The site in this story posed a mixed chemical problem. On a glycosyltransferase from Eubacteriales, a helix carrying both acidic and greasy side chains ran into a loop and then a strand, with backbone groups open to hydrogen bonding. The binder, an antibody Fv, had to meet charge, nonpolar surface and bare backbone all at once.

The target sequence was: MNKEIAMIIDIPFNTPTNPFWPGFEHASEYDNSRKNSQTKKWIDYRIDIFMKYTALSLINQTNQNFKCVVRYTKETEDLILDALSKYKNIPNNIIFTSDGDKYIEDAITDYKYIYHIRIDSDNMFSKDFIENLYQ

The starting antibody was: VH: DVKLQESGGGSVKLGGSLKLSCVVSGFSISEYYMSWVRQTPEKRLELVAVINDDGSETYYPDNVKGRFTISRDNAENTLYLQMSSLKSEDTALYYCARPLILGSNMAYWGQGTSVTVSS VL: DIQLTQSPASLAVSLGQRATISCRASQSINPTSSKFIHWYQHKPGQPPKLLIKYLSRLLSGVPARFSGSGSGTDFTLNIHPVEEEDTATYYCQHRQYFVYTFGGGTKLEIK

Every structure and outcome here was computed, and nothing was measured. Numbering runs sequentially along each chain, with no antibody scheme. I will label antibody residues heavy or light; any other residue is the target's.

At the outset, light CDR-L1 lay across the target's helix, loop and strand. Light Lys35, Lys53 and Arg57 met the acidic Glu77 and Asp78, while light CDR-L3 reached the stretch from Ser85 to Lys88. This was the first working design, and each new design was made from, and compared with, the best so far.

The first design paired light P31M with light Q96T and was predicted to diminish binding. Light Pro31 had rested against target Ile95, and light Gln96 had hydrogen-bonded to the backbone of Tyr87. The variant could not be placed reliably, so lost loop rigidity and threonine's shorter reach were only possible explanations.

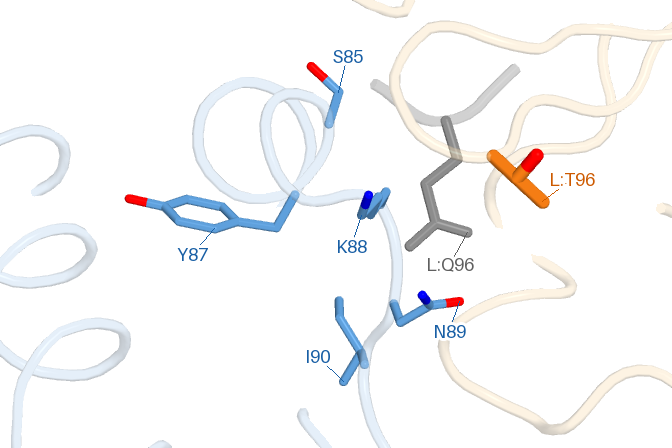
Light Q96T near target Tyr87 and Lys88, with the old side chain gray, the new one orange and target residues blue. In every panel, a dashed line is a polar contact in that particular model; the description keeps to bonds found in a majority of the models.

Light N30L, on its own, was predicted to impair binding. The CDR-L1 asparagine had touched Asn92 and hydrogen-bonded to the backbone of Pro91. No trustworthy complex emerged with leucine, which is similar in size but probably lacked the polar group this backbone needed.

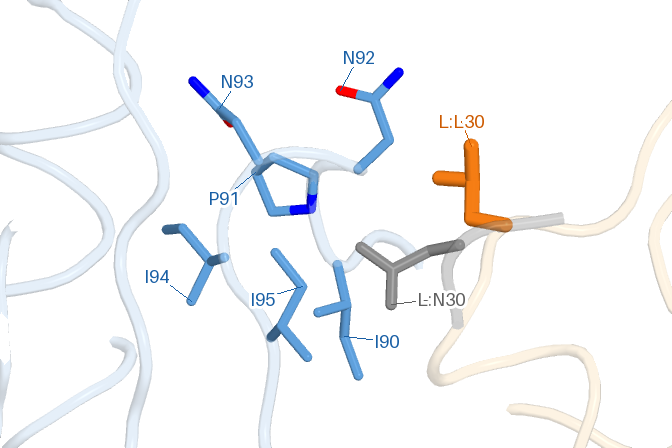
Light N30L beside target Ile90, Pro91 and Asn92.

Next came light R95I in CDR-L3, which was predicted to boost binding. Arginine had hydrogen-bonded to Ser85, whereas isoleucine made no lasting contact. Elsewhere, though, light Thr32 gained packing against Ile90, and light Tyr54 against Asp78. Perhaps removing a long, charged side chain let the neighboring loops settle closer. This became the working design.

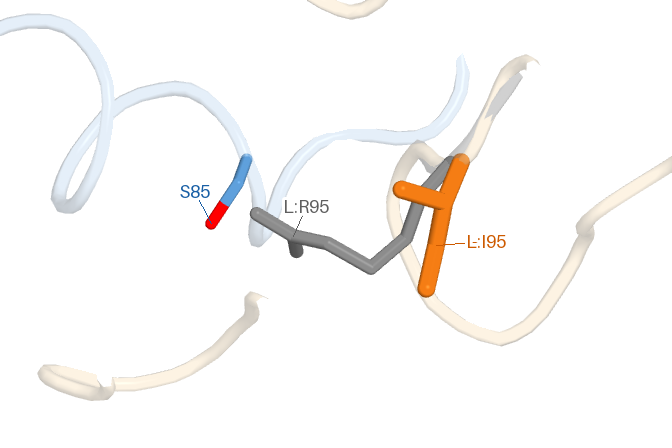
Light R95I near target Ser85.

With light F98N, predicted binding was essentially unchanged. Neither side chain at this CDR-L3 position engaged the target steadily, which probably explained the indifference. The working design kept its phenylalanine.

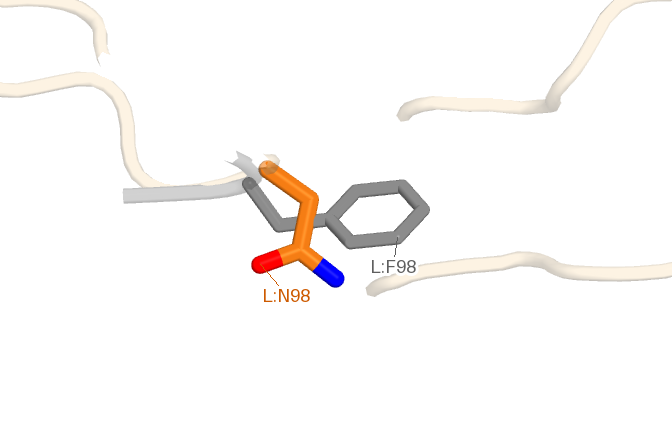
Light F98N, with no target residue close enough to draw.

Heavy G103A with light N30Y, K53R and Y54K was predicted to diminish binding sharply. In the working design, heavy Gly103 of CDR-H3 bonded through its backbone to Asp82, and light Asn30 to the backbone of Ile90. Light Lys53, in the framework, paired with Asp78, and light Tyr54 of CDR-L2 covered Asp78 and Leu81. The variant had no dependable pose, and no single mutation could be blamed.

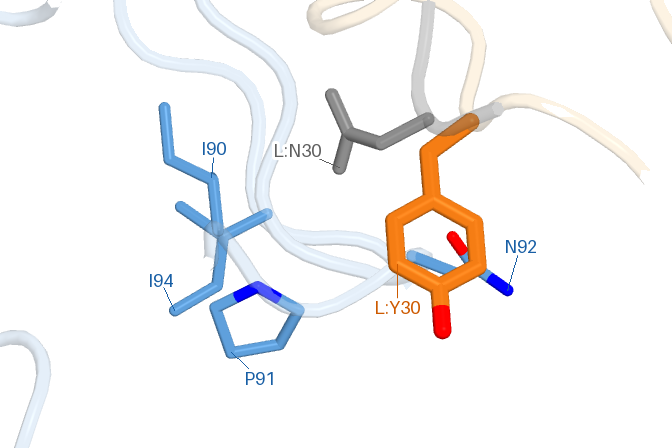
Light N30Y, laid onto the earlier design's pose, beside target Ile90, Pro91 and Asn92.

For heavy G103Q with light P31R, S33A and F36M, the prediction was greatly impaired binding. Light Ser33 had only grazed Ile90, but light Phe36 had covered Leu81, Leu84 and Ser85 on the helix. The Asp82 bond and the proline against Ile95 were also at stake. Where this variant would sit remained uncertain; replacing both a glycine and a proline may have reshaped the loops.

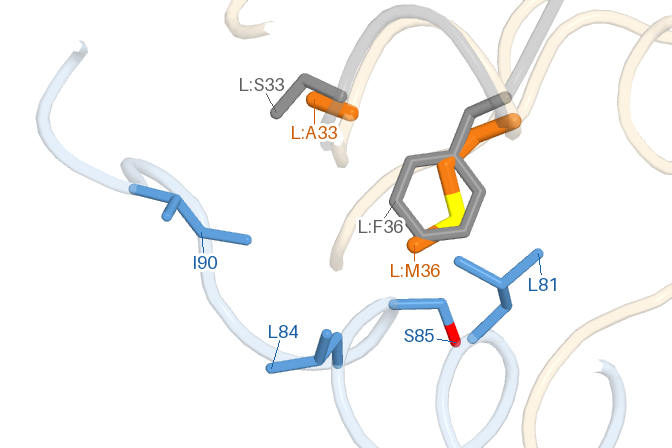
Light F36M and S33A with target Leu81, Leu84, Ser85 and Ile90.

Combining heavy S104R with light N30H, T32I and Y54M was also predicted to impair binding severely. Heavy Ser104 had merely brushed Asp82, but light Thr32 had packed against Ile90 and Phe96 while hydrogen-bonding to the Phe96 backbone. Isoleucine keeps threonine's branching without its hydroxyl. That was a plausible cost, although the mutations at light Asn30 and Tyr54 and the lack of a credible complex left the cause open.

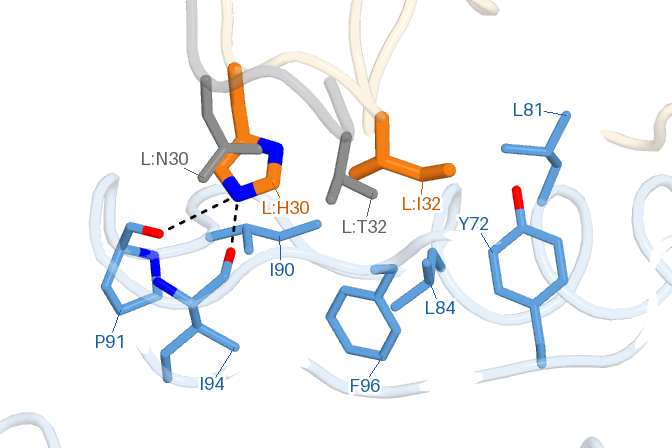
Light T32I and N30H near target Ile90, Pro91 and Phe96.

Heavy S104P alone was predicted to diminish binding. The serine's faint contact with Asp82 disappeared, and so did the packing of light Tyr54 on Asp78. Proline restricts the backbone, so it may have distorted CDR-H3 and shifted the fit along the helix.

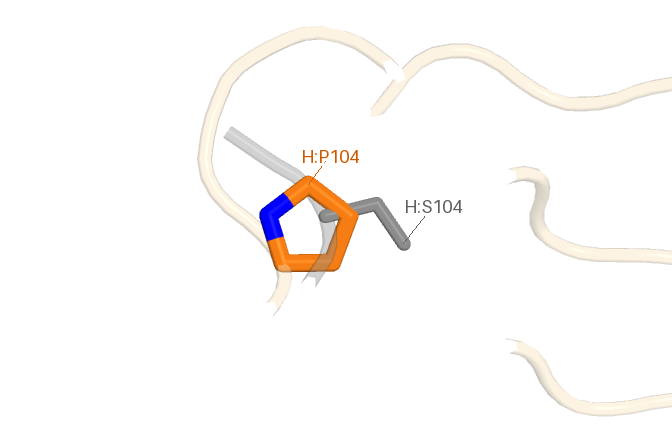
Heavy S104P, with no target residue within drawing range.

A design with heavy G103P, S104F and A107G plus light N30G was predicted to impair binding greatly. Heavy Ala107 had no regular target contact, but proline at heavy 103 lacked the backbone NH that could donate to Asp82, and glycine at light 30 had no side chain to offer Ile90. Without a reliable model, these remained suspicions.

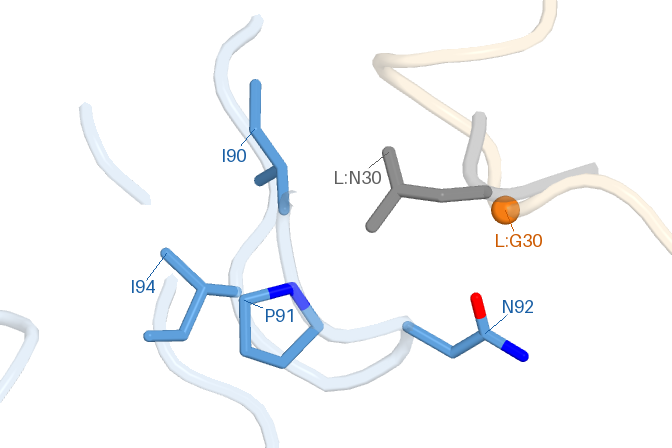
Light N30G beside target Ile90, Pro91, Asn92 and Ile94.

Heavy L102F and G103S, joined by light N30R and F36N, were predicted to diminish binding markedly. Heavy Leu102 had bonded through its backbone to Asp82, like its glycine neighbor, and leaned on Lys86. Again the complex was unresolved. Crowding near Asp82, a long arginine by the target loop or a polar asparagine over the helix's leucines could each have contributed.

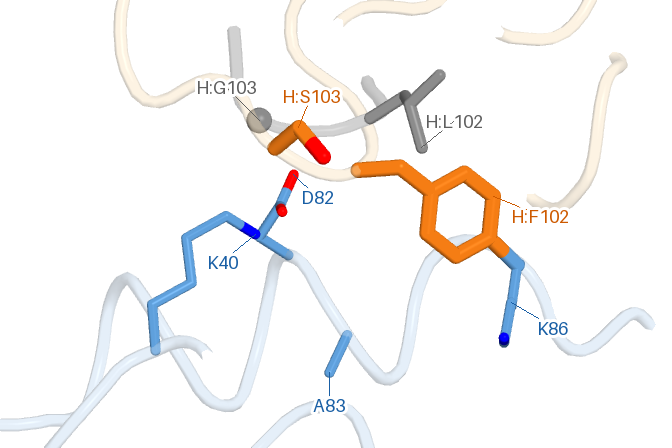
Heavy L102F and G103S near target Asp82, Ala83 and Lys86.

Light F36L by itself left predicted binding about level. Leucine kept the contacts with Leu81 and Ser85 but gave up Leu84, suggesting that a smaller nonpolar side chain sufficed here. The working design stayed as it was.

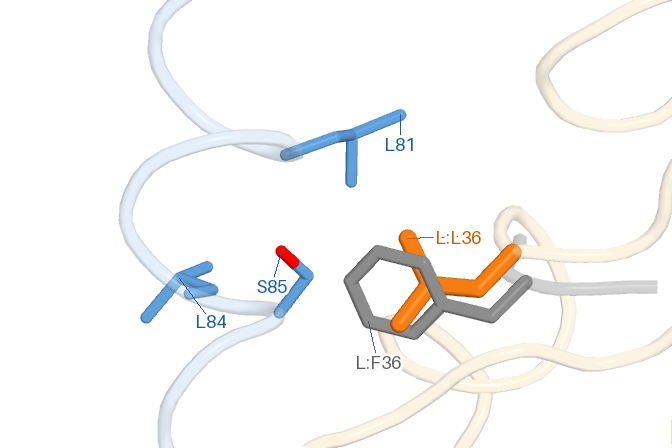
Light F36L against target Leu81, Leu84 and Ser85.

When light F36L came with heavy G103N and light R57L and Q96R, the design was predicted to impair binding badly. Light Arg57 of CDR-L2 had formed salt bridges with Glu77 and Asp78, which leucine cannot do, and the bonds to Asp82 and the Tyr87 backbone were also put at risk. No convincing pose was found. Since light F36L alone had been neutral, suspicion fell on its companions.

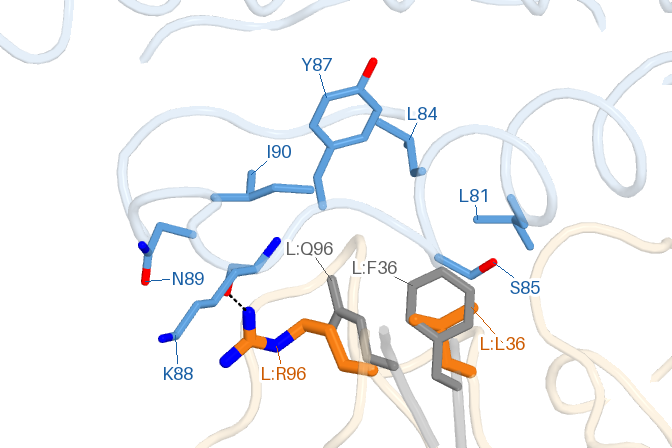
Light Q96R and F36L with target Leu81, Ser85, Tyr87 and Lys88.

Heavy G103P and light N30G, now as a pair, were predicted to diminish binding steeply. The proline lost the bond to Asp82, as its missing NH would suggest, while light Gly30 traded the Ile90 bond for a backbone bond to Asn92. Heavy Leu102 gained packing on Asp82, but light Lys53 and Tyr54 both let go of Asp78. The hold on the helix's acids seemed to have loosened, though neither mutation was tested alone.

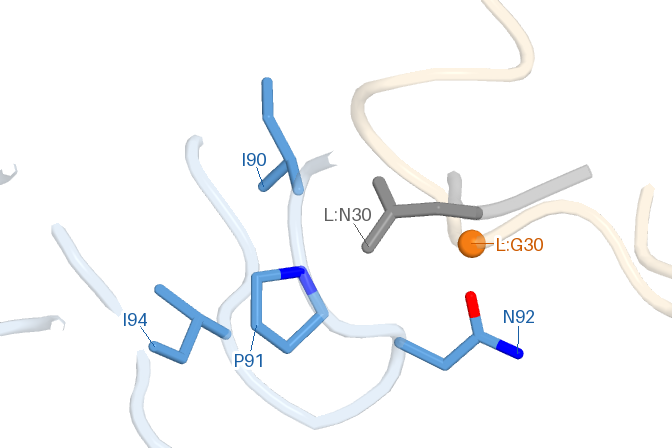
Light N30G among target Ile90, Pro91 and Asn92.

The exchange of light K35R and R57K was predicted to improve binding. Light 35 still paired with Glu77 and lay against Leu81, and light 57 still bridged to Glu77 and Asp78. The contacts therefore did not explain the gain, although each new side chain may have suited its local geometry better. Both mutations entered the working design.

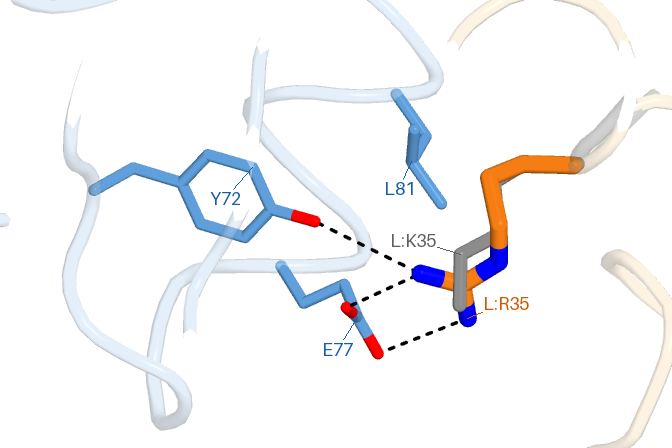
Light K35R with target Tyr72, Glu77 and Leu81.

Heavy L102M and G103D with light F36L and Y54F were predicted to impair binding strongly. The methionine kept the Asp82 bond and touched Lys86, the phenylalanine kept the tyrosine's packing, and the leucine again missed Leu84. Heavy Asp103, however, lost its bond and only skimmed Asp82, while light Asn30 and Thr32 lost packing on Asn92 and Ile90, respectively. Repulsion between the aspartates was a reasonable but unproven explanation.

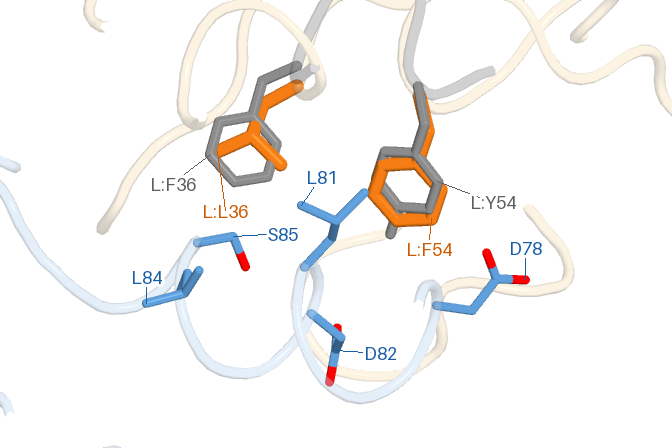
Light F36L and Y54F along target Asp78, Leu81, Leu84 and Ser85.

Light T32N, F36A, Y54L and Y97Q together were predicted to diminish binding by a wide margin. Light Tyr97 had packed on Lys88 and formed a backbone-to-backbone bond with Ser85. The design stripped aromatic rings from the interface and altered the threonine facing Phe96. It gave no secure pose, perhaps because too much packing surface had gone.

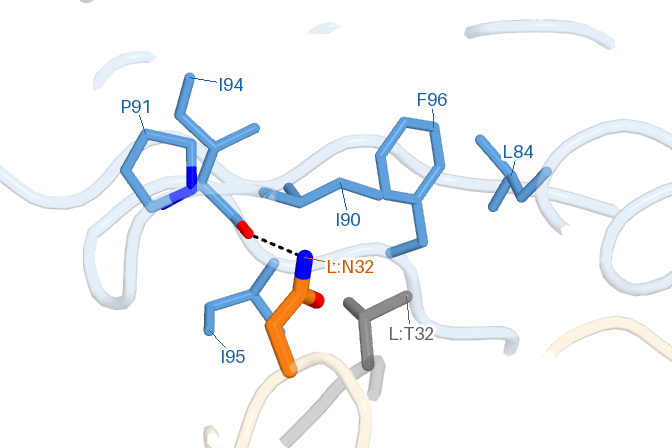
Light T32N near target Ile90, Ile95 and Phe96.

Heavy L102G with light N30S, F36L and F98N was predicted to boost binding. Heavy Gly102 kept the Asp82 bond, which needs no side chain. Light Ser30 held the Ile90 backbone bond and the Asn92 contact, though not the asparagine's bond to Pro91. Light Leu36 covered Leu81 and Ser85, and light Asn98 stayed clear of the target. Meanwhile, light Pro31 gained packing on Asn92, and light Tyr97 on Tyr87. Light F36L and F98N had each been neutral earlier, hinting at the glycine, the serine or the combination. All four were carried forward.

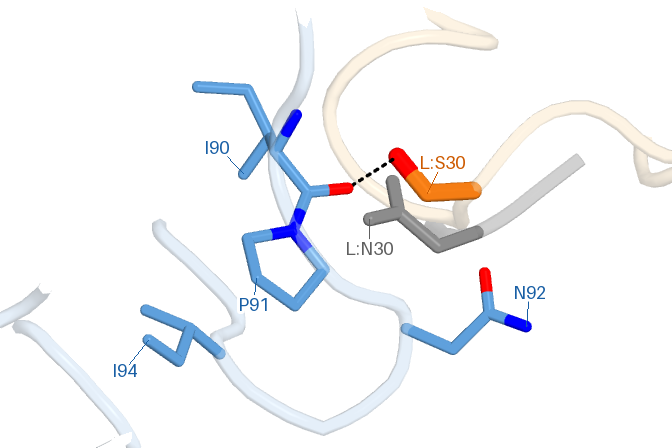
Light N30S beside target Ile90, Pro91 and Asn92.

That design was the best overall, with a confidently modelled interface and far better predicted binding than the start. It carried heavy L102G and light N30S, K35R, F36L, R57K, R95I and F98N.

Its sequence was: VH: DVKLQESGGGSVKLGGSLKLSCVVSGFSISEYYMSWVRQTPEKRLELVAVINDDGSETYYPDNVKGRFTISRDNAENTLYLQMSSLKSEDTALYYCARPLIGGSNMAYWGQGTSVTVSS VL: DIQLTQSPASLAVSLGQRATISCRASQSISPTSSRLIHWYQHKPGQPPKLLIKYLSKLLSGVPARFSGSGSGTDFTLNIHPVEEEDTATYYCQHIQYNVYTFGGGTKLEIK

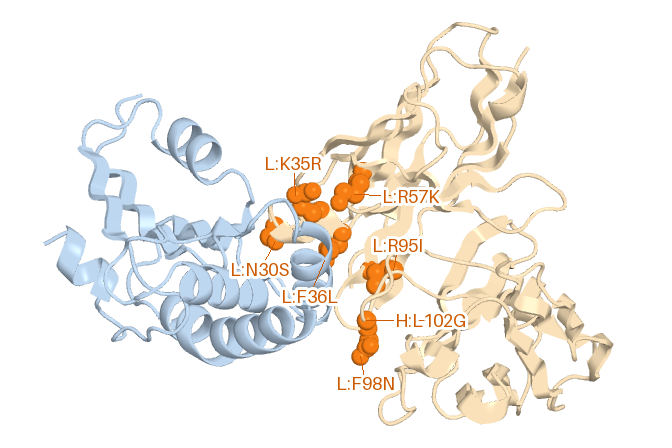
The whole final complex, with the target pale blue, the antibody pale orange and side chains that differ from the start as orange spheres.

So what did this target want? The predictions favored positive side chains at light 35, 53 and 57 facing Glu77 and Asp78, with light Tyr54 and a leucine or phenylalanine at light 36 covering Leu81. They favored a CDR-H3 backbone free to bond with Asp82, with glycine accepted at heavy 102 and retained at heavy 103. Along the target's loop and strand, they favored a small polar residue at light 30, followed by light Pro31 and Thr32, while light Gln96 and Tyr97 held the stretch from Ser85 to Lys88. At light 95, isoleucine was preferred to arginine despite the lost hydrogen bond.

The clearest things to avoid were leucine at light 30 and proline at heavy 104. Large residues at light 30 and every replacement of heavy Gly103 also went with much weaker predicted binding, though always in the company of other mutations.